Editing a Minibinder Against a DUF6922 Protein

The target was a DUF6922 domain-containing protein from Bacteroidales, possibly one domain of the full chain, and the binder was a helical minibinder of 94 residues. All structures were predicted, and each edit's effect was judged from a computed interface score rather than measured.

Target sequence: MTSDELNQFTKNLFWDADPDDLDLEKHKNYIVGRVLDYGEWNDWLFIRSYYGIEIIKDTATSIRSMFPKSLSFISVMTNTPEQQFRCFENVKKKVSNPFR

Starting design: SPEKEERQERAREILEDLMELISDEEFQENINEESTLVMIELLLKLGKILKKGKKKYRKLFKKVARKMIKIAKKVPSKKVKEAVKELEEFLKEI

Here is the predicted structure of the unmutated complex.
């Protein structure tokens, strides 16, 4: 990822990745998932502008896990029922966890 | 229904986050056409979820939407003016 691209994101958003190895196209699933769970408003605006809402929808529906509020947000923004997201079953299981 | 209430509660949580965001002076100082249009789009979608919800949810929505309208009116954009008008018309229905 170039310095200009990395500077579009909140500092330390990709704390577990080497920025020299990150690529907006190659690591799209990782980047979208990280923005949805941990990003700020401007991180959302950047990926929305860069990928477009249709690519974000297709990417987000394949993500295995995300926070419940992240799922609700992306479901709202893409007009896509939560049940169409792969992570829906994981979110439901967490809510039904007896330790909740 | 419990599922409908859960969806409305998550929408309420998003509204609280939005209220905090739009109240921040740095956000307001850096507001532009794109940010404003995306925010109004999100508010309209949240409003549709909360339209038939509890009165407390509709009150929170109106509060956030009115604040966003004031901020959005500072943006010199025809598209923003149209989006603001749409949000204002939606507020009359809630």
């Amino acid at each position: 990822m170039t310095s200009d691209e990395l500077n579009q994101f909140t500092k330390n958003l990709f704390w577990d990745a080497d920025p020299d190895d990150l690529d907006l196209e190659k690591h799209k699933n990782y980047i979208v998932g990280r923005v949805l769970d941990y990003g700020e408003w401007n991180d959302w605006l950047f990926i929305r502008s860069y990928y477009g809402i249709e690519i974000i929808k297709d990417t987000a529906t394949s993500i295995r896990s995300m926070f419940p509020k992240s799922l609700s947000f992306i479901s709202v923004m893409t007009n896509t029922p939560e049940q169409q997201f792969r992570c829906f079953e994981n979110v439901k299981k967490k809510v039904s966890n007896p330790f909740r | 229904s419990p599922e409908k209430e859960e969806r409305q509660e998550r929408a309420r949580e998003i509204l609280e986050d939005l209220m905090e965001l739009i109240s921040d002076e740095e956000f307001q100082e850096n507001i532009n056409e794109e940010s404003t249009l995306v925010m109004i789009e999100l508010l309209l979608k949240l409003g549709k979820i909360l339209k038939k919800g509890k009165k407390k949810y509709r009150k929170l929505f109106k509060k956030v939407a009115r604040k966003m309208i004031k901020i959005a009116k500072k943006v010199p954009s025809k598209k923003v003016k149209e989006a603001v008008k749409e949000l204002e018309e939606f507020l009359k229905e809630i």

The binder sat against a largely helical face of the target. From its first helix, R10 lay against target P68 and S72 and hydrogen-bonded to both, I14 touched S72 and F73, and D17 formed a salt bridge with K69. From its third helix, V38 met target W41, L45 and R48, while L42 rested on W41, F73 and M77. Binder E41 paired with target R48, K45 lay across V76 and M77, and L46 touched V76. Binder L21, F27 and M39 also gathered around target W41, to which S35 made a hydrogen bond.

Each mutant was built on the best design so far, called the reference, and its edits were kept only if it outscored that design. Edits always name binder residues.

1. With T36→S, V38→I and L44→S, predicted affinity fell steeply, and no reliable complex emerged. Only V38 had held steady contacts, against target W41, L45 and R48. The larger isoleucine may have crowded that spot, or the serines may have weakened the binder's helix, but the three edits could not be separated.

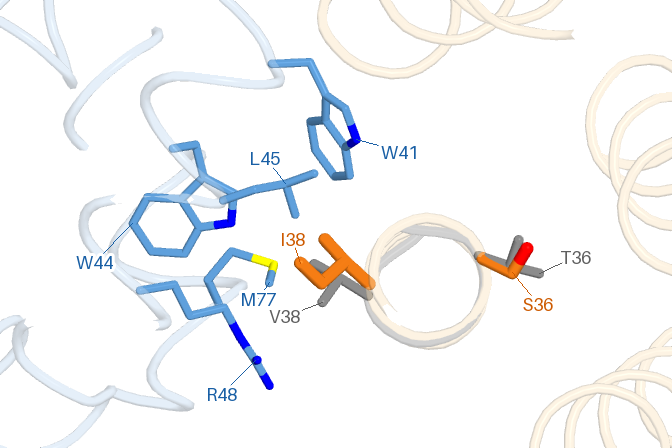
V38→I and T36→S, overlaid on the reference pose near target W41, L45 and R48, with old side chains gray, new ones orange and target residues blue. Dashes in these pictures mark polar contacts in a single prediction; the text counts only contacts that most of the models share.

2. K4→E left the score essentially unchanged. Neither residue made a lasting contact with the target, which probably explains why even a charge reversal was tolerated here.

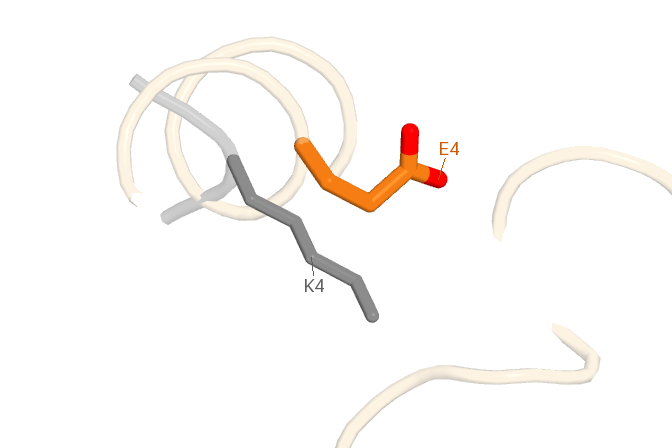
K4→E, with no target residue near enough to draw.

3. The I14→Y mutant was far inferior by the score. Isoleucine had fitted against target S72 and F73, whereas with tyrosine the binder could not be placed with confidence. A long, rigid ring with a polar tip was probably too much for this space.

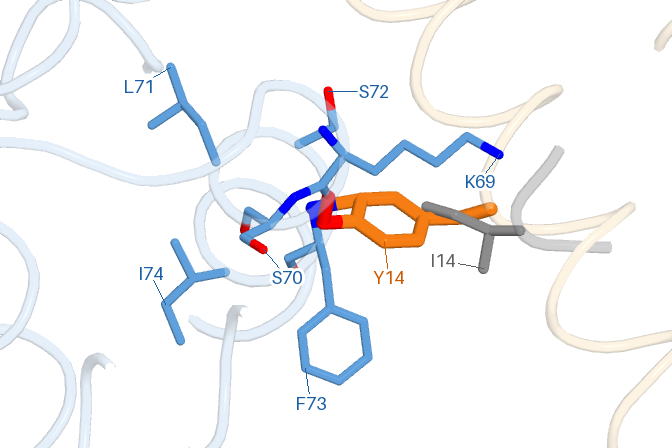
I14→Y beside target K69, S72 and F73.

4. Combining R10→L, D17→A and E20→K sharply lowered predicted affinity and left the binding arrangement uncertain. Leucine could not reproduce R10's hydrogen bonds to target S72 and the P68 backbone, nor alanine the salt bridge from D17 to K69. E20 had no regular partner. Losing several polar links together was a plausible cause, though no single edit could be blamed.

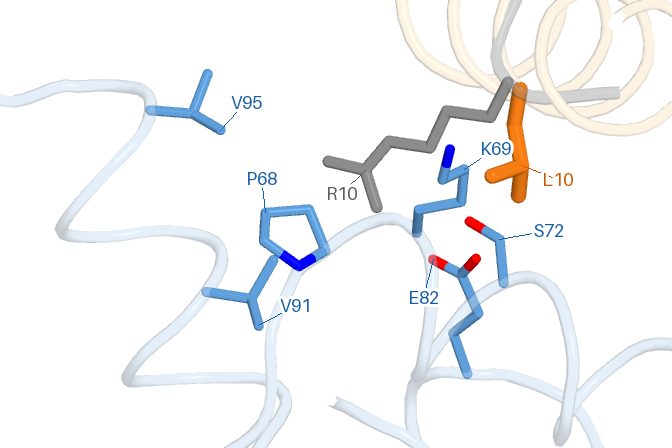
R10→L, overlaid on the reference pose near target P68, K69 and S72.

5. L42→H proved greatly inferior by the score, and the prediction settled on no dependable pose. Leucine had occupied a hydrophobic patch formed by target W41, F73 and M77. Histidine is flat and polar, and its ring nitrogens would probably be poorly satisfied in such surroundings.

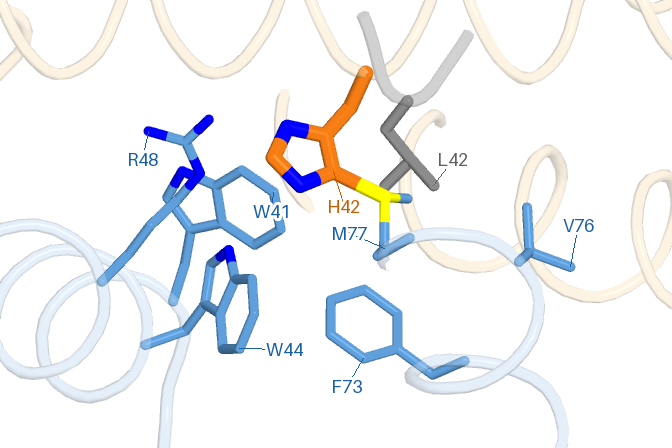
L42→H among target W41, F73, V76 and M77.

6. After I14→L, predicted affinity held about level, so isoleucine stayed. Leucine touched the same target residues, S72 and F73. Taken with the tyrosine result, this suggested that the site accepted a medium aliphatic side chain with either branching pattern.

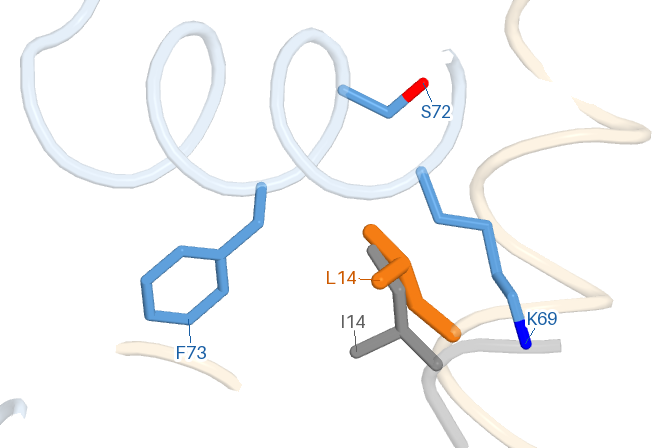
I14→L next to target K69, S72 and F73.

7. L42→A brought a large fall in predicted affinity. Alanine still reached target M77 but no longer W41 or F73. The binder shifted, and its K45 came away from target V76. Since both histidine and alanine fared badly, position 42 appeared to need a side chain that was nonpolar and also large enough to fill the patch.

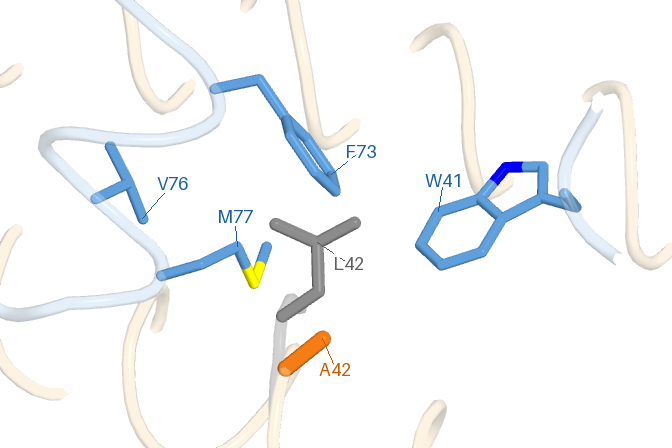
L42→A facing target W41, F73, V76 and M77.

8. The E9→Y mutant was superior by the score and became the reference. Neither glutamate nor tyrosine touched the target consistently, so the contacts did not explain the gain.

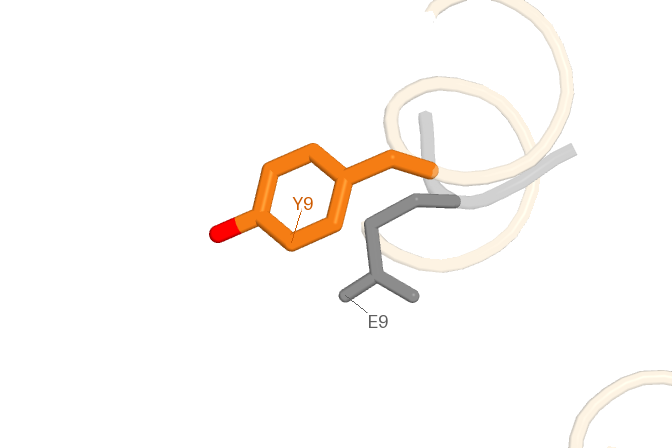
E9→Y, with no target residue close enough to appear.

9. D24→K raised predicted affinity and was carried forward alongside Y9. This loop position had no steady contact before or after, and a hydrogen bond seen in the reference between binder K45 and target N79 actually disappeared. The change in charge may have helped indirectly, but the contacts offered no reason.

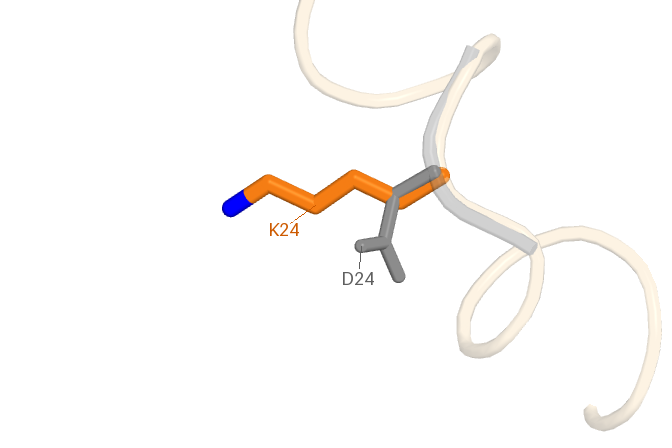
D24→K, with no target residue within drawing range.

10. Together, E34→S, E41→W and K45→F were much inferior by the score, and the complex could no longer be modelled convincingly. Binder E34 had only grazed target L45 and S49, but E41 had formed a salt bridge with R48, and K45 had lain on V76. Replacing those flexible, charged side chains with bulky rings may have cost both charge pairing and fit, although their shares were unknown.

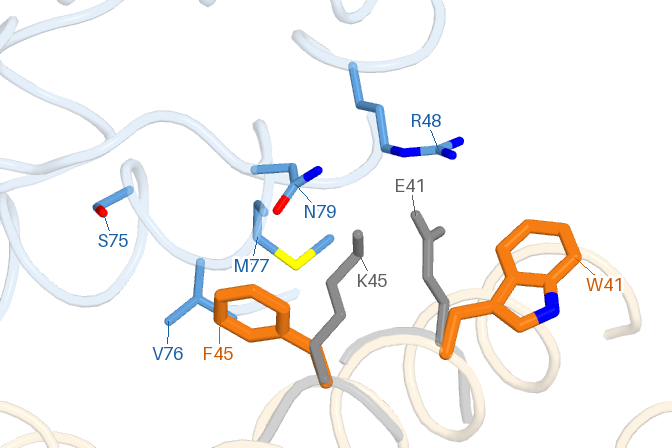
E41→W and K45→F, overlaid on the reference pose near target R48, V76 and M77.

11. Predicted affinity rose with E6→I, R10→Y and L18→V, and all three entered the reference. Binder E6 had scarcely reached target V95, whereas isoleucine settled against it. R10, by then resting only on target S72, gave way to a tyrosine lying on P68 and K69. Position 18 had no steady contact in either form, and binder K45 gained a hydrogen bond to the target's M77 backbone. Better nonpolar contact along the first helix was a reasonable explanation, but the credit belonged to the set.

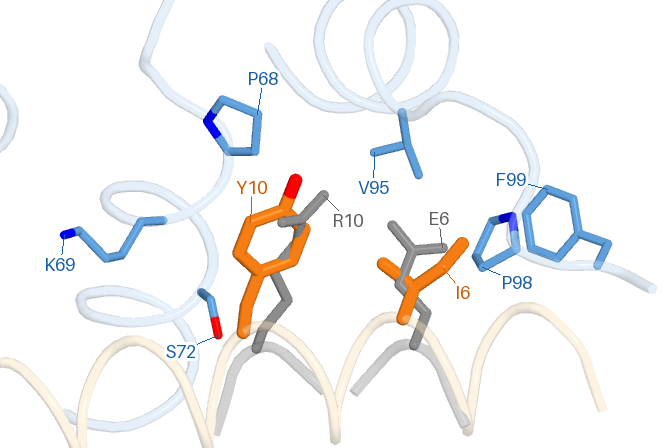
R10→Y and E6→I near target P68, K69, S72 and V95.

12. K45→Y sent predicted affinity far down. Tyrosine kept the contact with target V76 but lost the lysine's hydrogen bond to the M77 backbone. The binder also moved, and its S35 no longer bonded to target W41. Lysine seemed well suited here because its carbon chain could lie on the valine while its flexible tip reached a backbone oxygen.

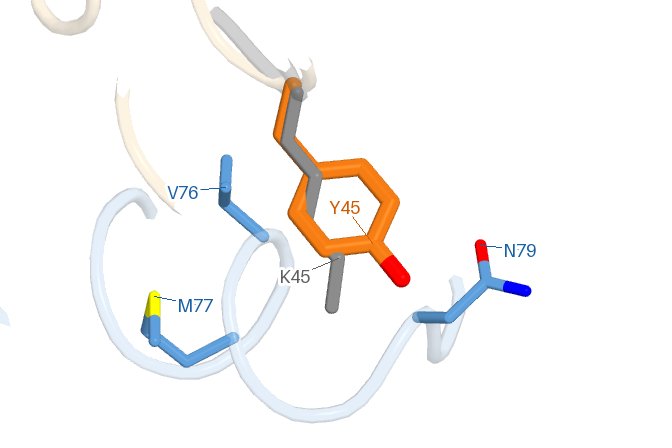
K45→Y beside target V76, M77 and N79.

13. The mutant carrying E5→L, I6→M and F27→W scored on a par with the reference and was not kept. Position 5 still had no steady partner, and methionine took over the contact with target V95. W27 leaned on target W41, which F27 had only brushed in the reference, and binder E3 gained a salt bridge with target K92. These additions brought no net benefit.

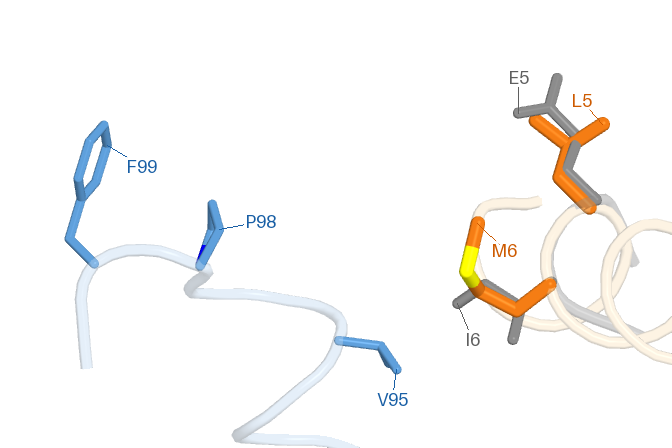
I6→M and E5→L near target V95, P98 and F99.

14. I6→W made no appreciable difference to predicted affinity, and I6 remained. Tryptophan retained target V95, spread onto P68, E82 and V91, and hydrogen-bonded to E82. The site evidently had room for a large ring, yet a wider footprint did not produce a better score.

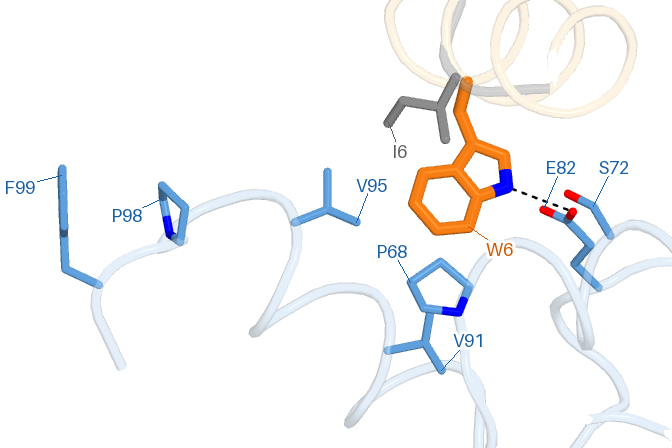
I6→W among target P68, E82, V91 and V95.

15. Y10→D was inferior by the score. Aspartate gave up the ring's contacts with target P68 and K69. It gained a hydrogen bond to S72 and a salt bridge with K92, but also sat near the like charge of E82. Binder I14 lost touch with target K69, and binder K45 rested on M77 without its backbone hydrogen bond. The new polar links apparently could not offset the lost packing and possible repulsion.

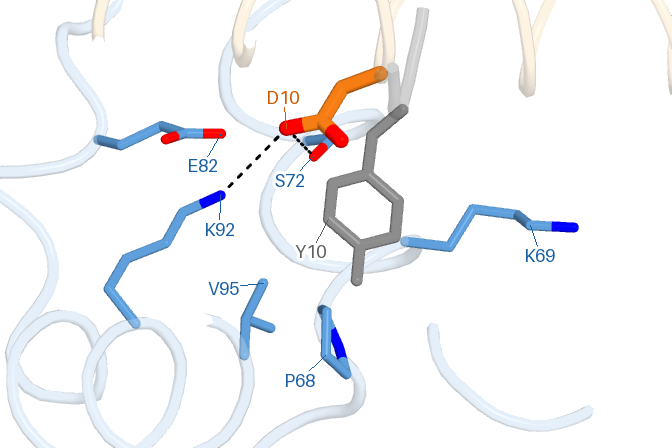
Y10→D with target P68, K69, S72, E82 and K92.

16. Predicted affinity dropped with S35→M. Serine had hydrogen-bonded to target W41, whereas methionine lay against target L45 instead. A small, well-placed hydroxyl thus seemed worth more here than an extra hydrophobic contact.

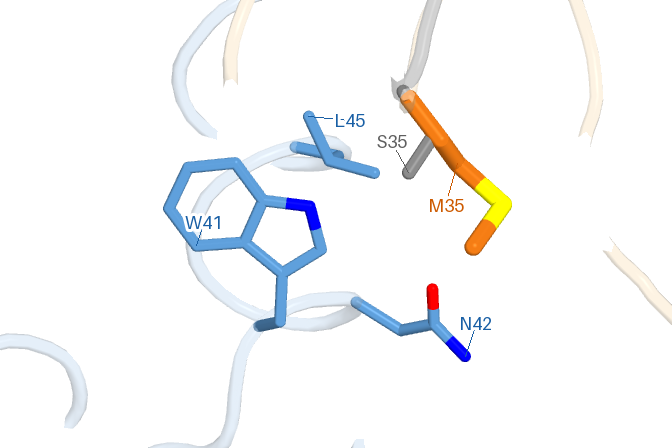
S35→M near target W41, N42 and L45.

17. E3→V, E13→P and S35→D yielded a mutant that was inferior by the score. Like methionine, D35 traded the hydrogen bond to target W41 for contact with L45. Position 3 had no steady contact, and position 13 still just skimmed target K69. Binder I6 moved from target V95 to S72, E82 and F88, perhaps because proline distorted the first helix. Either that disturbance or the missing hydrogen bond could have contributed.

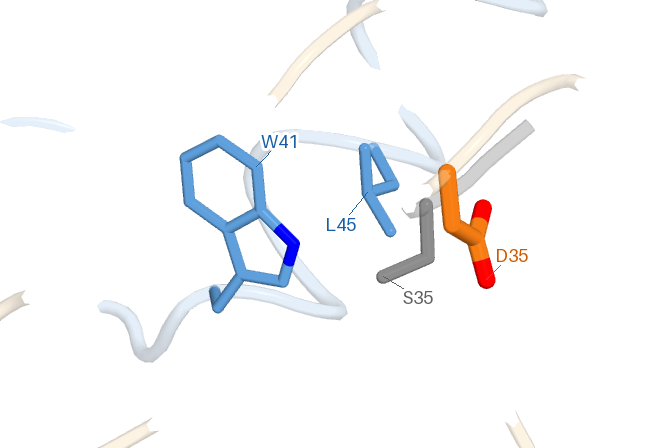
S35→D beside target W41 and L45.

18. With I6→L, D17→A and V38→Q, predicted affinity declined. Leucine kept target V95, which binder Y10 now also touched, but alanine abolished the salt bridge with K69. Glutamine still met target W41 and L45 but not R48, and binder E41 lost its pairing with that arginine. The loss of both salt bridges was a likely cause, though the edits were not tested separately.

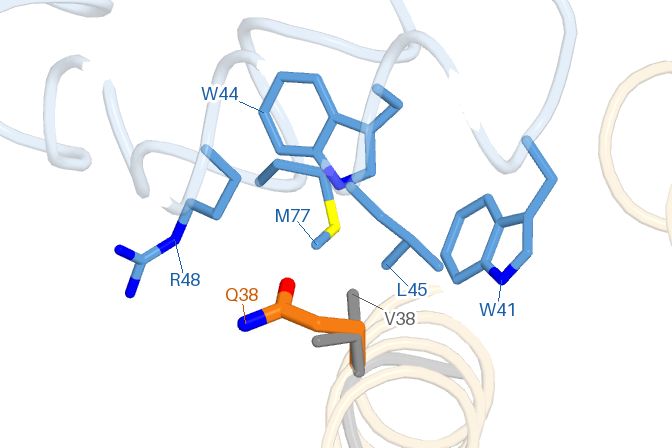
V38→Q facing target W41, L45 and R48.

19. E34→N lowered predicted affinity. Glutamate had made only glancing contact with target L45 and S49, and asparagine kept just that with L45. Farther along the helix, binder K45 lost its hydrogen bond to the target's M77 backbone. Asparagine's weaker preference for helices may have mattered, but such faint local contacts explained little.

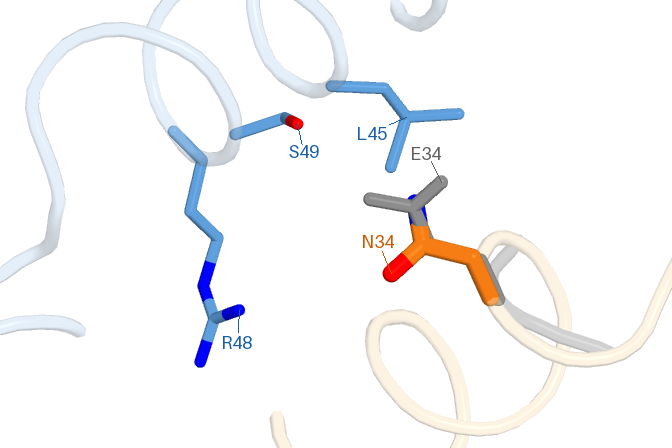
E34→N near target L45, R48 and S49.

The best design overall was mutant 11, which carried E6→I, E9→Y, R10→Y, L18→V and D24→K. It was far superior to the start by the score, and its interface was predicted with confidence.

Final design: SPEKEIRQYYAREILEDVMELISKEEFQENINEESTLVMIELLLKLGKILKKGKKKYRKLFKKVARKMIKIAKKVPSKKVKEAVKELEEFLKEI

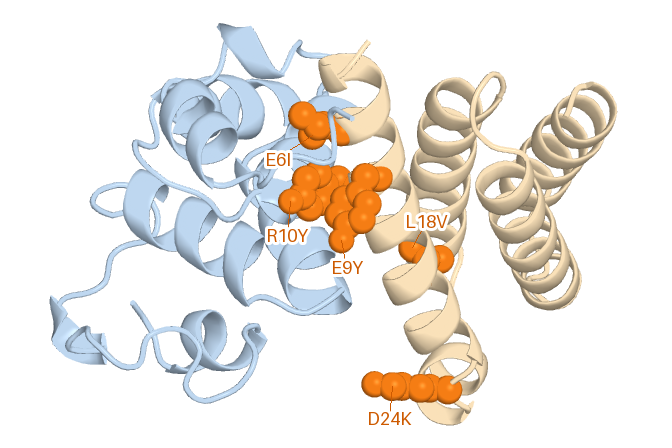
The final complex, with the target pale blue, the binder pale orange and side chains that differ from the start as orange spheres.

The predictions favored a snug aliphatic core on the target's W41, F73 and M77 patch. Leucine at binder position 42 and isoleucine or leucine at 14 suited it, supported by L21, V38, M39 and L46. Around this core they favored a small serine at 35 bonding to target W41 and a flexible lysine at 45 reaching V76 and the M77 backbone. Acidic D17 and E41 matched target K69 and R48, although they and V38 were only ever changed alongside other residues.

Toward the start of the first helix, the predictions preferred tyrosine to aspartate at 10, against target P68 and K69, and accepted hydrophobic residues of varied size at 6, against V95. Y9 and K24 helped without any steady target contact. The changes they disfavored were tyrosine at 14 or 45, a small or polar residue at 42, asparagine at 34, and giving up the serine's hydrogen bond at 35.